Client: The target is an archaeal KTSC domain-containing protein: MAKVKMVSVESSNIEAVGYDEQKEELFIEFKNKGENTTYKYRGVPSKKYDSMVKADSVGRFFHKHIRGLYTFKKLRNE

The starting antibody Fv, numbered sequentially along each chain, is: VH: EVQLVESGGGLVQPGGSLRLSCAASGFTYNYFEAHWVRQAPGKGLEWVAYILTDEDLIYYADSVKGRFTISADTSKNTAYLQMNSLRAEDTAVYYCARDFEPDPDDDGYKSYWGQGTLVTVSS VL: DIQMTQSPSSLSASVGDRVTITCRASQSIDNPVAWYQQKPGKAPKLLIYSFSNLASGVPSRFSGSRSGTDFTLTISSLQPEDFATYYCQQRGLFTGLTFGQGTKVEIK

Predicted complex (target, then binder):
Amino acid sequence: MAKVKMVSVESSNIEAVGYDEQKEELFIEFKNKGENTTYKYRGVPSKKYDSMVKADSVGRFFHKHIRGLYTFKKLRNE
Amino acid sequence: EVQLVESGGGLVQPGGSLRLSCAASGFTYNYFEAHWVRQAPGKGLEWVAYILTDEDLIYYADSVKGRFTISADTSKNTAYLQMNSLRAEDTAVYYCARDFEPDPDDDGYKSYWGQGTLVTVSS
Amino acid sequence: DIQMTQSPSSLSASVGDRVTITCRASQSIDNPVAWYQQKPGKAPKLLIYSFSNLASGVPSRFSGSRSGTDFTLTISSLQPEDFATYYCQQRGLFTGLTFGQGTKVEIK
């Protein structure tokens, strides 16, 4: 489960995002059929999170600037 | 289980056209994403085209711009590559691929590729 | 589009050898670099993403690094299953998602 405040976003594929400034960890909750899945991305600068939340499309930002750049952990839902 | 299957390859004369299909299964997303990558016989890999339907992202390699068109039908989980004005240098095995996909069993990325479909452009 | 030049084009090595493959971008890039392994008759397999991160299931004997426009794939102790062709790829959508020409690693 995410330990940070999650902010809802308007996206067809992303439900919410959150950020832990101290750990530099980005949280993204993805929409799925059934249960949503949250991923924690490591080493993401706060400036990049700020840009993501200001982007015209959070989903496009993810694909261009987050996906494939950072290691991650899939957080388990119970 | 994620799976990609290409079809539509064959023999065509220069100046001709072919339409390739990439059928995907095992994805649970509300969008469709795919790359086309080709490999000429005995040669290296060449990226050809990319589509992401939800964000209206479509990109082409310089070598195919204006001749190839990528499209997708999200309801069928299928991408298409319409290849027009084919040239001999377009002869290759064409792969579709889904890059940087989270592994369901691990905290890492995988890529998924189809088996490839051969396009031969010859007189 | 950015060109990626691999060296060497081929090499011969023995099991247990340390192998180093270099890829150089034609200009400075902000884009991530990935590495792929391809065996004859098979589709490529992702090894390394974003310069140095291992893809899922890739053994720790593989590593990647960056120095300026030079990118390196290292196999610390070559195994029989590592004989294959290796490709680097720059991951810029606007700059062609360009692969290097490949490096074939053969049994000596």
């Amino acid at each position: 489960m995410a330990k940070v405040k999650m902010v809802s976003v308007e996206s067809s594929n992303i439900e919410a995002v959150g950020y832990d400034e101290q750990k530099e960890e980005l949280f993204i909750e993805f929409k799925n059929k059934g249960e949503n899945t949250t991923y924690k991305y490591r080493g993401v600068p706060s400036k990049k999170y700020d840009s993501m939340v200001k982007a015209d499309s959070v989903g496009r930002f993810f694909h261009k600037h987050i996906r494939g750049l950072y290691t991650f952990k899939k957080l388990r839902n119970e | 289980e994620v799976q990609l299957v290409e079809s539509g390859g064959g023999l065509v004369q220069p100046g001709g056209s072919l339409r390739l299909s990439c059928a995907a299964s095992g994805f649970t997303y509300n969008y469709f994403e795919a790359h086309w990558v080709r490999q000429a016989p005995g040669k290296g890999l060449e990226w050809v085209a990319y589509i992401l339907t939800d964000e209206d992202l479509i990109y082409y390699a310089d070598s195919v711009k204006g001749r190839f068109t990528i499209s997708a039908d999200t309801s069928k989980n299928t991408a298409y590559l319409q290849m027009n004005s084919l040239r001999a240098e377009d002869t290759a095995v064409y792969y579709c691929a889904r890059d940087f996909e989270p592994d369901p069993d691990d905290d890492g990325y995988k890529s998924y590729w189809g088996q490839g479909t051969l396009v031969t452009v010859s007189s | 589009d950015i060109q990626m030049t691999q060296s060497p084009s081929s090499l011969s090595a023995s099991v247990g050898d340390r192998v180093t493959i270099t890829c150089r971008a034609s200009q400075s890039i902000d884009n991530p670099v990935a590495w792929y392994q391809q065996k004859p008759g098979k589709a490529p397999k992702l090894l390394i993403y974003s310069f140095s991160n291992l893809a899922s299931g890739v053994p720790s004997r593989f590593s990647g690094s960056r120095s300026g426009t030079d990118f390196t794939l290292t196999i610390s102790s070559l195994q029989p299953e590592d004989f294959a062709t290796y490709y680097c790829q720059q991951r810029g959508l606007f700059t062609g998602l360009t692969f290097g020409q490949g490096t074939k690693v053969e049994i000596k």

Consultant: Every structure and binding effect I describe is computed, not measured.

Client: The first candidate changes heavy leucine 52 to tyrosine and light phenylalanine 94 to valine. Leu52 rests against target His63, and Phe94 grazes target Lys64. Is it a poorer binder than the starting sequence?

Consultant: Yes, it is predicted to be poorer. No reliable binding position emerges, so the cause is unclear. The start remains the parent sequence.

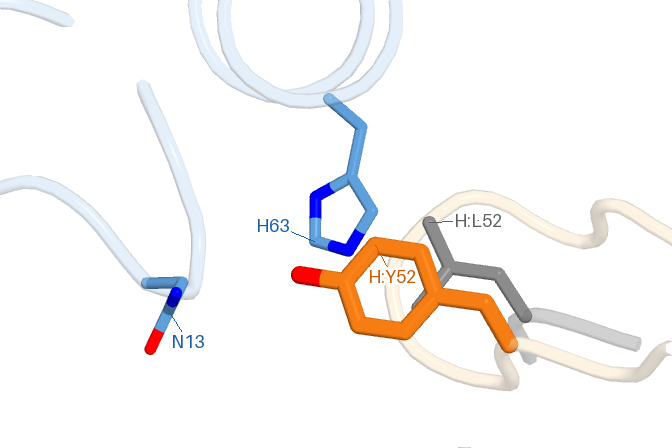
Heavy leucine 52 to tyrosine near target Asn13 and His63, with the old side chain gray, the new orange and the target blue. These views use one predicted model apiece and draw its polar contacts as dashes; the text goes by what most predictions agree on, which may be fewer bonds.

Client: Predict the consequence of heavy asparagine 30 to leucine with heavy proline 102 to isoleucine. Asn30 in CDR-H1 brushes target Ser12 and Asn13; Pro102 in CDR-H3 lies against target Tyr39 and Phe72.

Consultant: Probably weaker engagement. Ile102 keeps both partners, while Leu30 meets target Lys31, Asn32 and Lys33. That polar loop may suit leucine poorly, or CDR-H3 may miss proline's rigidity.

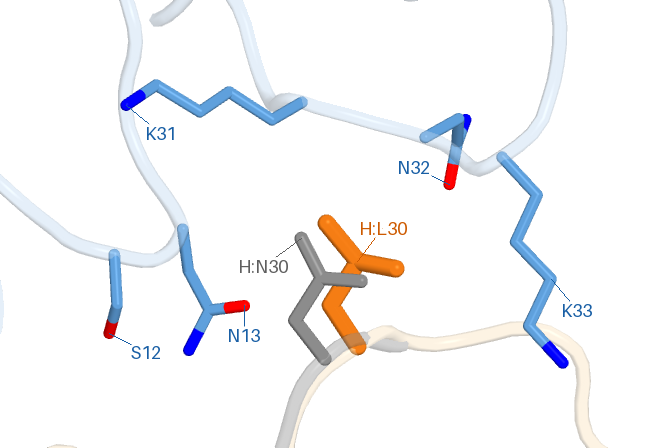
Heavy asparagine 30 to leucine, with target Ser12, Asn13 and Lys31 to Lys33.

Client: Are heavy tyrosine 29 to arginine and heavy phenylalanine 100 to methionine together a downgrade? Tyr29 skims target Asn32. Phe100 contacts target Arg67 and Gly68, hydrogen-bonding to Arg67 through its backbone.

Consultant: No, a predicted upgrade, and the new parent sequence. Arg29 lies against target Phe30 and hydrogen-bonds to Asn32, while Met100 keeps the backbone bond and Gly68 contact. Heavy Thr28 and Asn30 gain bonds to target Lys33, though heavy Asp54 loses one to Asn13. Arginine's long, polar side chain may anchor CDR-H1, but neither change is tested alone.

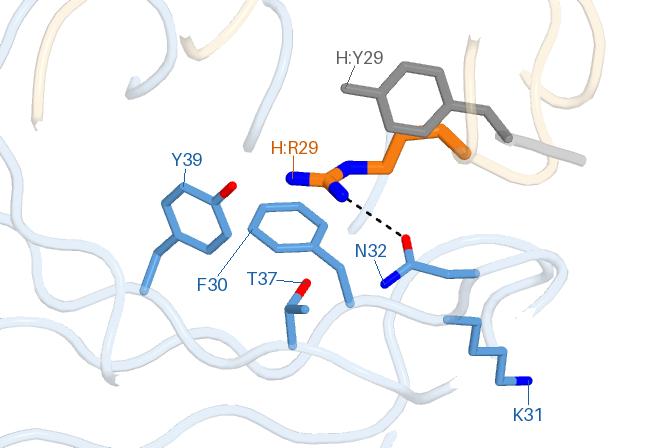
Heavy tyrosine 29 to arginine, with target Phe30, Asn32 and Tyr39.

Client: Better, worse or tie: heavy aspartate 54 to glutamate with heavy aspartate 107 to serine? Asp54 hydrogen-bonds to target Ser12. Asp107 touches target Lys73 and bonds to the Lys74 backbone.

Consultant: Worse, by prediction. Glu54 touches Ser12 without the bond, and Ser107 bonds to the target's Phe72 backbone instead. Glutamate may be too long, and serine gives up a negative charge beside two lysines.

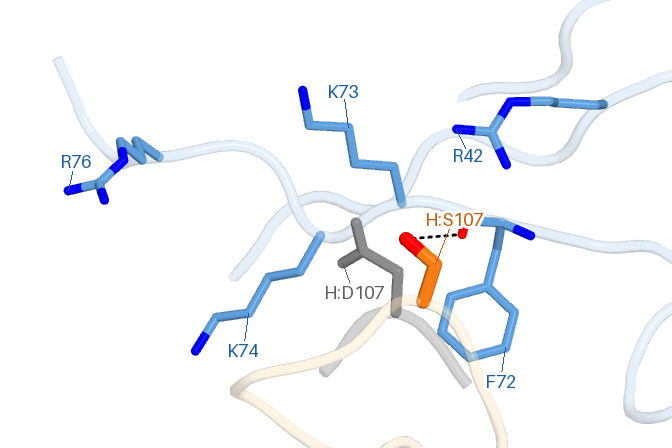
Heavy aspartate 107 to serine, with target Phe72, Lys73 and Lys74.

Client: Take heavy glutamate 33 to leucine and light tyrosine 49 to arginine. Glu33 forms a salt bridge with target Arg67; framework Tyr49 covers target Gly68. Stronger or weaker?

Consultant: Much weaker in the prediction, with no dependable placement. Removing Arg67's acidic partner while adding positive charge nearby is a plausible cause.

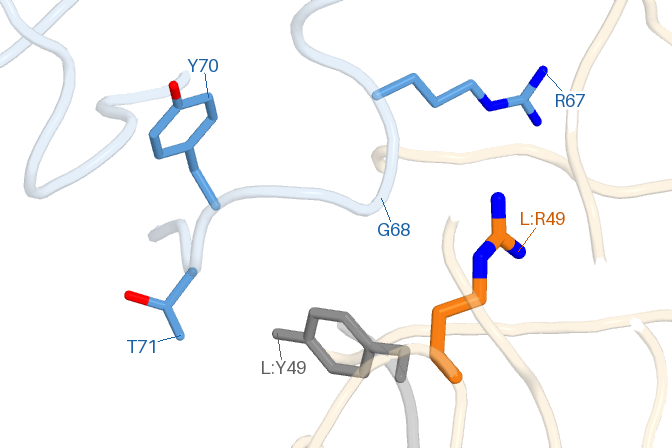
Light tyrosine 49 to arginine, with target Arg67 and Gly68.

Client: Do heavy aspartate 107 to tryptophan and heavy tyrosine 109 to histidine make a poorer binder? Asp107 holds target Lys73 and Lys74. Tyr109 lies on target Gly68 and Phe72 and bonds to the Gly68 backbone.

Consultant: Yes, a far poorer one is expected, and its position is unresolved. Tryptophan lacks the charge, and histidine may not reach as far as tyrosine's hydroxyl.

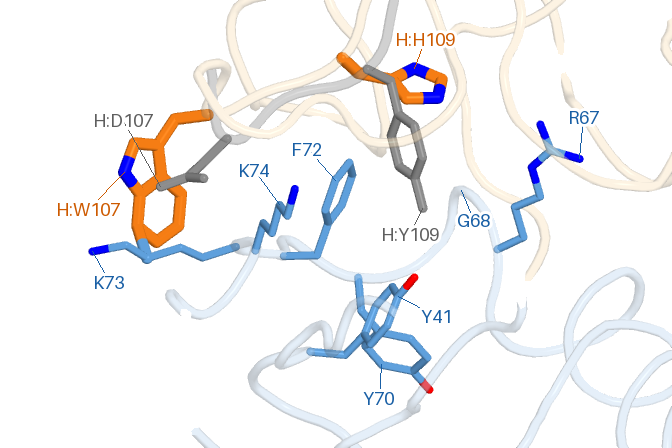
Heavy aspartate 107 to tryptophan and tyrosine 109 to histidine, with target Gly68 and Phe72 to Lys74.

Client: What follows from heavy arginine 29 to asparagine with heavy tyrosine 109 to arginine? Arg29 contacts target Phe30 and Asn32; Tyr109 contacts target Gly68 and Phe72.

Consultant: Probably much weaker engagement. The model finds no convincing complex, perhaps because two separate anchors go at once.

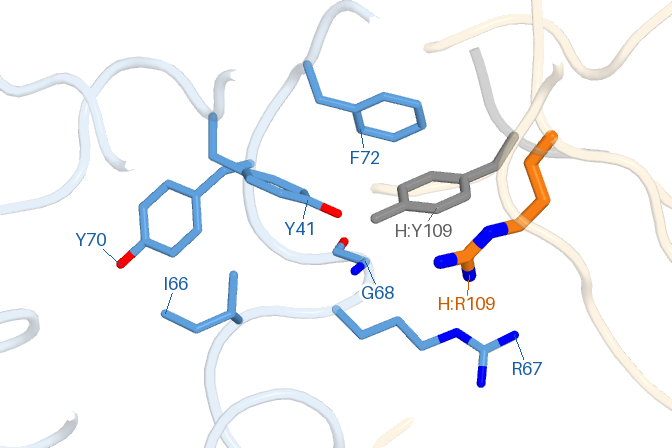
Heavy tyrosine 109 to arginine, with target Arg67, Gly68 and Phe72.

Client: Should heavy aspartate 107 to serine with heavy glycine 108 to serine count as a downgrade? Asp107 meets target Lys73 and Lys74, while Gly108 only grazes target Phe72.

Consultant: Yes, a predicted downgrade. Ser108 remains marginal, and Ser107 hardly reaches target residues 72 to 74. Both Ser107 candidates fall behind, suggesting the aspartate matters.

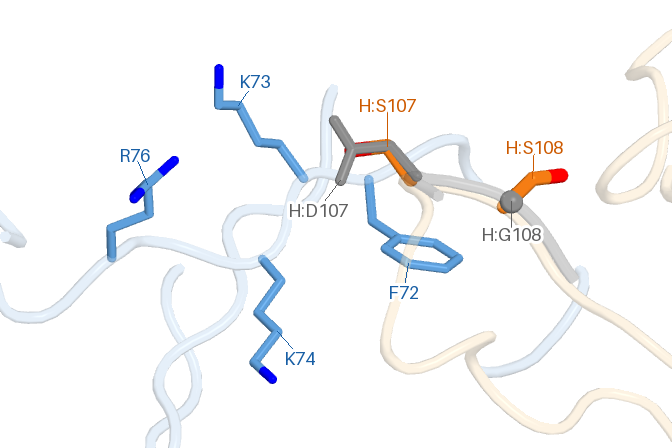
Heavy aspartate 107 and glycine 108 to serine, with target Phe72, Lys73 and Lys74.

Client: How would you tag heavy leucine 52 to arginine with heavy methionine 100 to alanine? Leu52 sits on target His63; Met100 touches target Gly68 and backbone-bonds to Arg67.

Consultant: Worse, by a wide computed margin, with no settled binding position. Arginine may crowd His63 or repel Arg67, and alanine offers little packing surface.

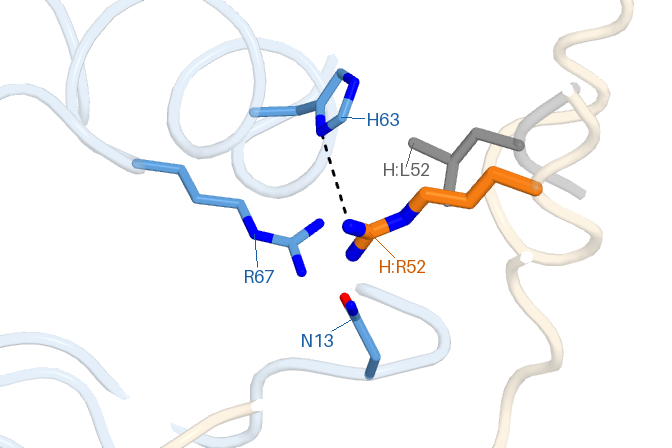
Heavy leucine 52 to arginine, with target Asn13, His63 and Arg67.

Client: Stronger or weaker with heavy phenylalanine 27 to tyrosine and heavy aspartate 107 to isoleucine? Phe27 brushes target Lys33; Asp107 engages target Lys73 and Lys74.

Consultant: Predicted far weaker, and the docking is uncertain. Isoleucine's side chain cannot hydrogen-bond or complement lysine, though Tyr27 could contribute too.

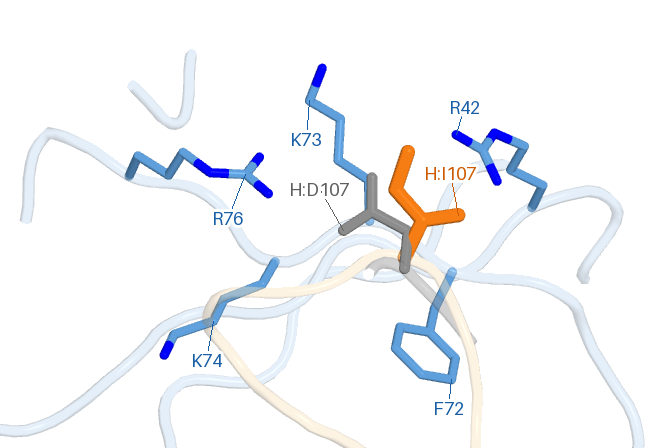
Heavy aspartate 107 to isoleucine, overlaid on the earlier design's pose, with target Lys73 and Lys74.

Client: Is binding poorer with heavy aspartate 107 to tyrosine and light tyrosine 49 to valine? These positions contact target Lys73 and Lys74, and target Gly68, respectively.

Consultant: Yes, predicted to be much poorer, without a trustworthy pose. The acid is gone again, and valine may be too short to cover Gly68.

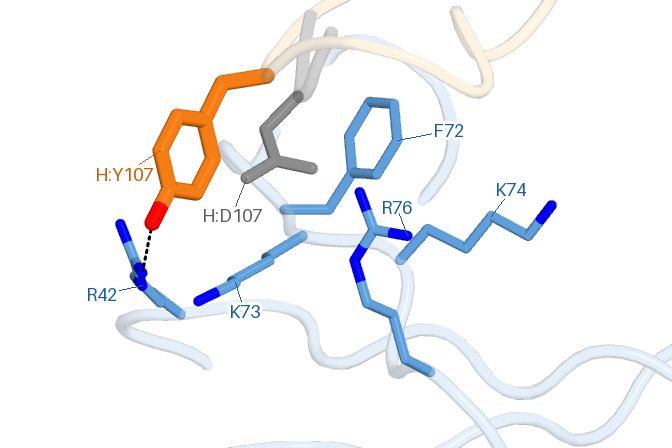
Heavy aspartate 107 to tyrosine, with target Phe72, Lys73 and Lys74.

Client: Predict the effect of heavy leucine 52 to phenylalanine with light phenylalanine 94 to asparagine. Leu52 presses on target His63, and Phe94 now on target Lys64.

Consultant: Probably far weaker engagement. Phe52 still meets His63, but Asn94 makes no lasting contact. Losing the ring against lysine's hydrocarbon stem may be costly, as may extra bulk at 52.

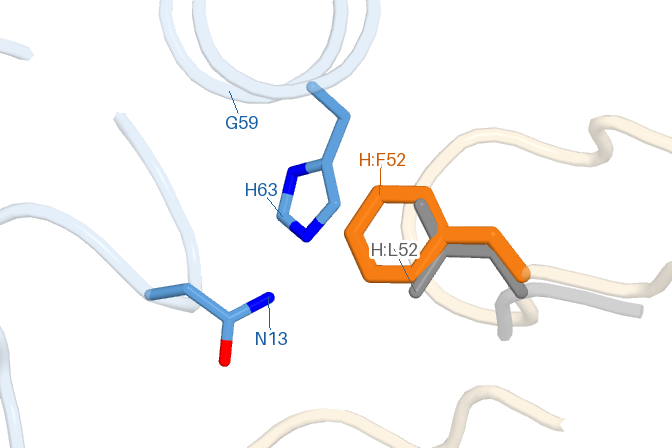
Heavy leucine 52 to phenylalanine, with target Asn13, Gly59 and His63.

Client: Would heavy tyrosine 31 to arginine with heavy leucine 57 to methionine be a downgrade? Tyr31 touches target Asn13 and His63; Leu57 touches target Arg60.

Consultant: Yes, a large predicted downgrade. Met57 adds contacts with target His63 and Lys64, but Arg31 loses His63 and approaches target Arg67, suggesting charge repulsion. Heavy Arg29 also loses its bond to target Asn32.

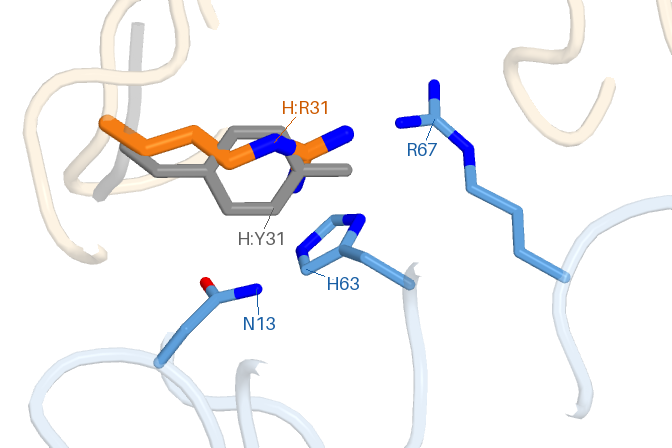
Heavy tyrosine 31 to arginine, with target Asn13, His63 and Arg67.

Client: Tag heavy tyrosine 31 to tryptophan with light serine 50 to glycine. Tyr31 contacts target Asn13 and His63; Ser50 touches target Leu69 and bonds to its backbone.

Consultant: Better, as modelled, so this becomes the parent sequence. Trp31 keeps both partners and adds target Phe30, while Gly50 bonds backbone to backbone with target Gly68. The larger ring may fill the site better, and glycine may allow a closer approach; their shares cannot be separated.

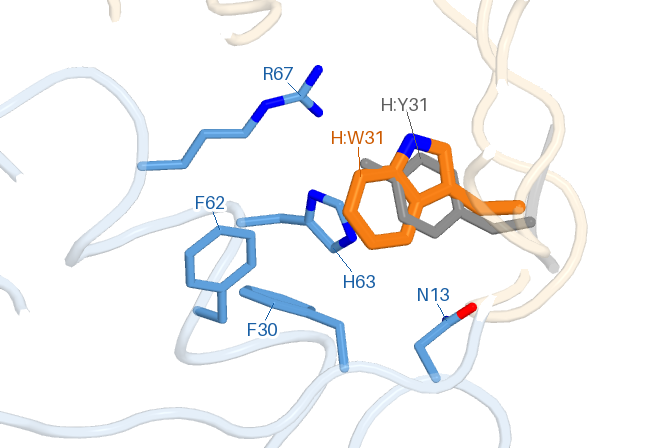
Heavy tyrosine 31 to tryptophan, with target Asn13, Phe30 and His63.

Client: Stronger or weaker with heavy aspartate 99 to leucine and heavy glycine 108 to serine? Asp99 backbone-bonds to target Arg67; Gly108 skims target Phe72.

Consultant: Predicted stronger, making it the parent sequence. Leu99 has no stable target contact and Ser108 still only skims Phe72, so direct contacts do not explain it. CDR-H3 may settle differently: heavy Asp103 and Pro104 gain backbone bonds to target Lys74, while heavy Pro102 leaves Phe72. Heavy Arg29 also gains a bond to target Tyr39.

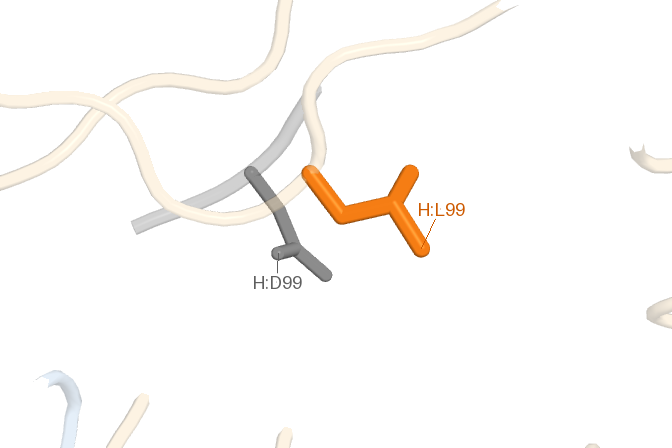
Heavy aspartate 99 to leucine, with no target residue near enough to draw.

Client: Do heavy threonine 28 to asparagine and heavy tyrosine 109 to arginine give a poorer binder? Thr28 pairs backbones with target Lys33. Tyr109 contacts target Arg67, Gly68 and Phe72.

Consultant: Yes, far poorer by prediction. Asn28 keeps its bond, but Arg109 holds nothing steadily, and heavy Asp103 and Pro104 release target Lys74. Tyrosine's ring probably supports the whole loop's placement.

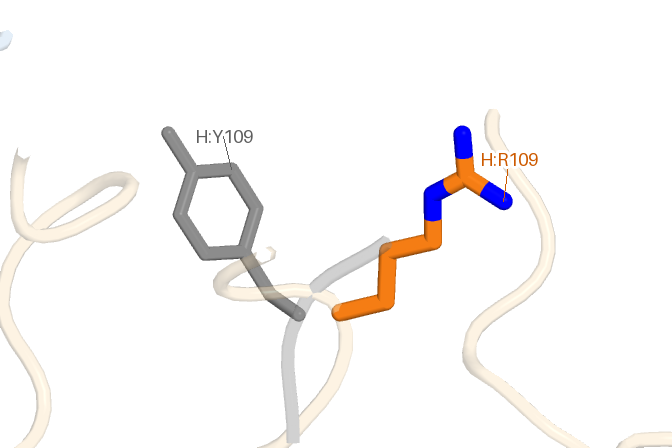
Heavy tyrosine 109 to arginine, with the old binder overlaid on the new pose and no target residue near enough to draw.

Client: Which sequence is best overall?

Consultant: The one carrying heavy Arg29, Trp31, Leu99, Met100 and Ser108 with light Gly50. It is predicted to bind far better than the start, with a confidently modelled interface: VH: EVQLVESGGGLVQPGGSLRLSCAASGFTRNWFEAHWVRQAPGKGLEWVAYILTDEDLIYYADSVKGRFTISADTSKNTAYLQMNSLRAEDTAVYYCARLMEPDPDDDSYKSYWGQGTLVTVSS VL: DIQMTQSPSSLSASVGDRVTITCRASQSIDNPVAWYQQKPGKAPKLLIYGFSNLASGVPSRFSGSRSGTDFTLTISSLQPEDFATYYCQQRGLFTGLTFGQGTKVEIK

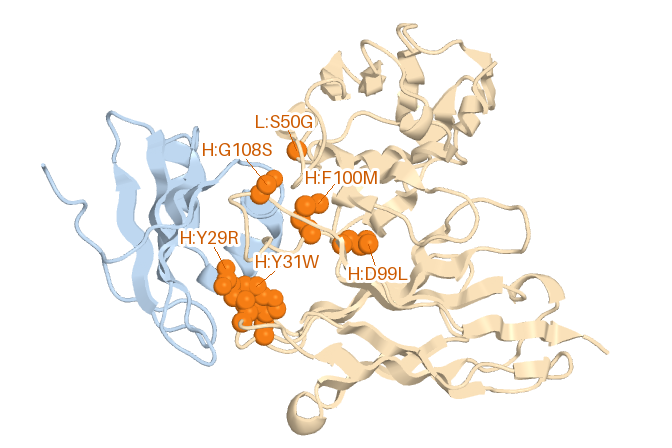
The final complex, target pale blue and binder pale orange, with side chains that differ from the start as orange spheres.

Client: What does this target want from a binder?

Consultant: The predictions favor acids facing its basic residues: heavy Glu33 and Glu101 at target Arg67, and heavy Asp107 at target Lys73 and Lys74. They favor aromatic rings at heavy 31 against target Phe30 and His63, heavy 109 against Gly68 and Phe72, light 49 against Gly68, and light 94 against Lys64. Heavy Arg29 supplies reach and hydrogen bonds to target Asn32 and Tyr39, and light Gly50 allows a close backbone contact.

They argue against adding positive charge near target Arg67, enlarging heavy Leu52, or replacing heavy Asp107 or Tyr109. Because every change comes paired with another, each single-position preference remains an inference.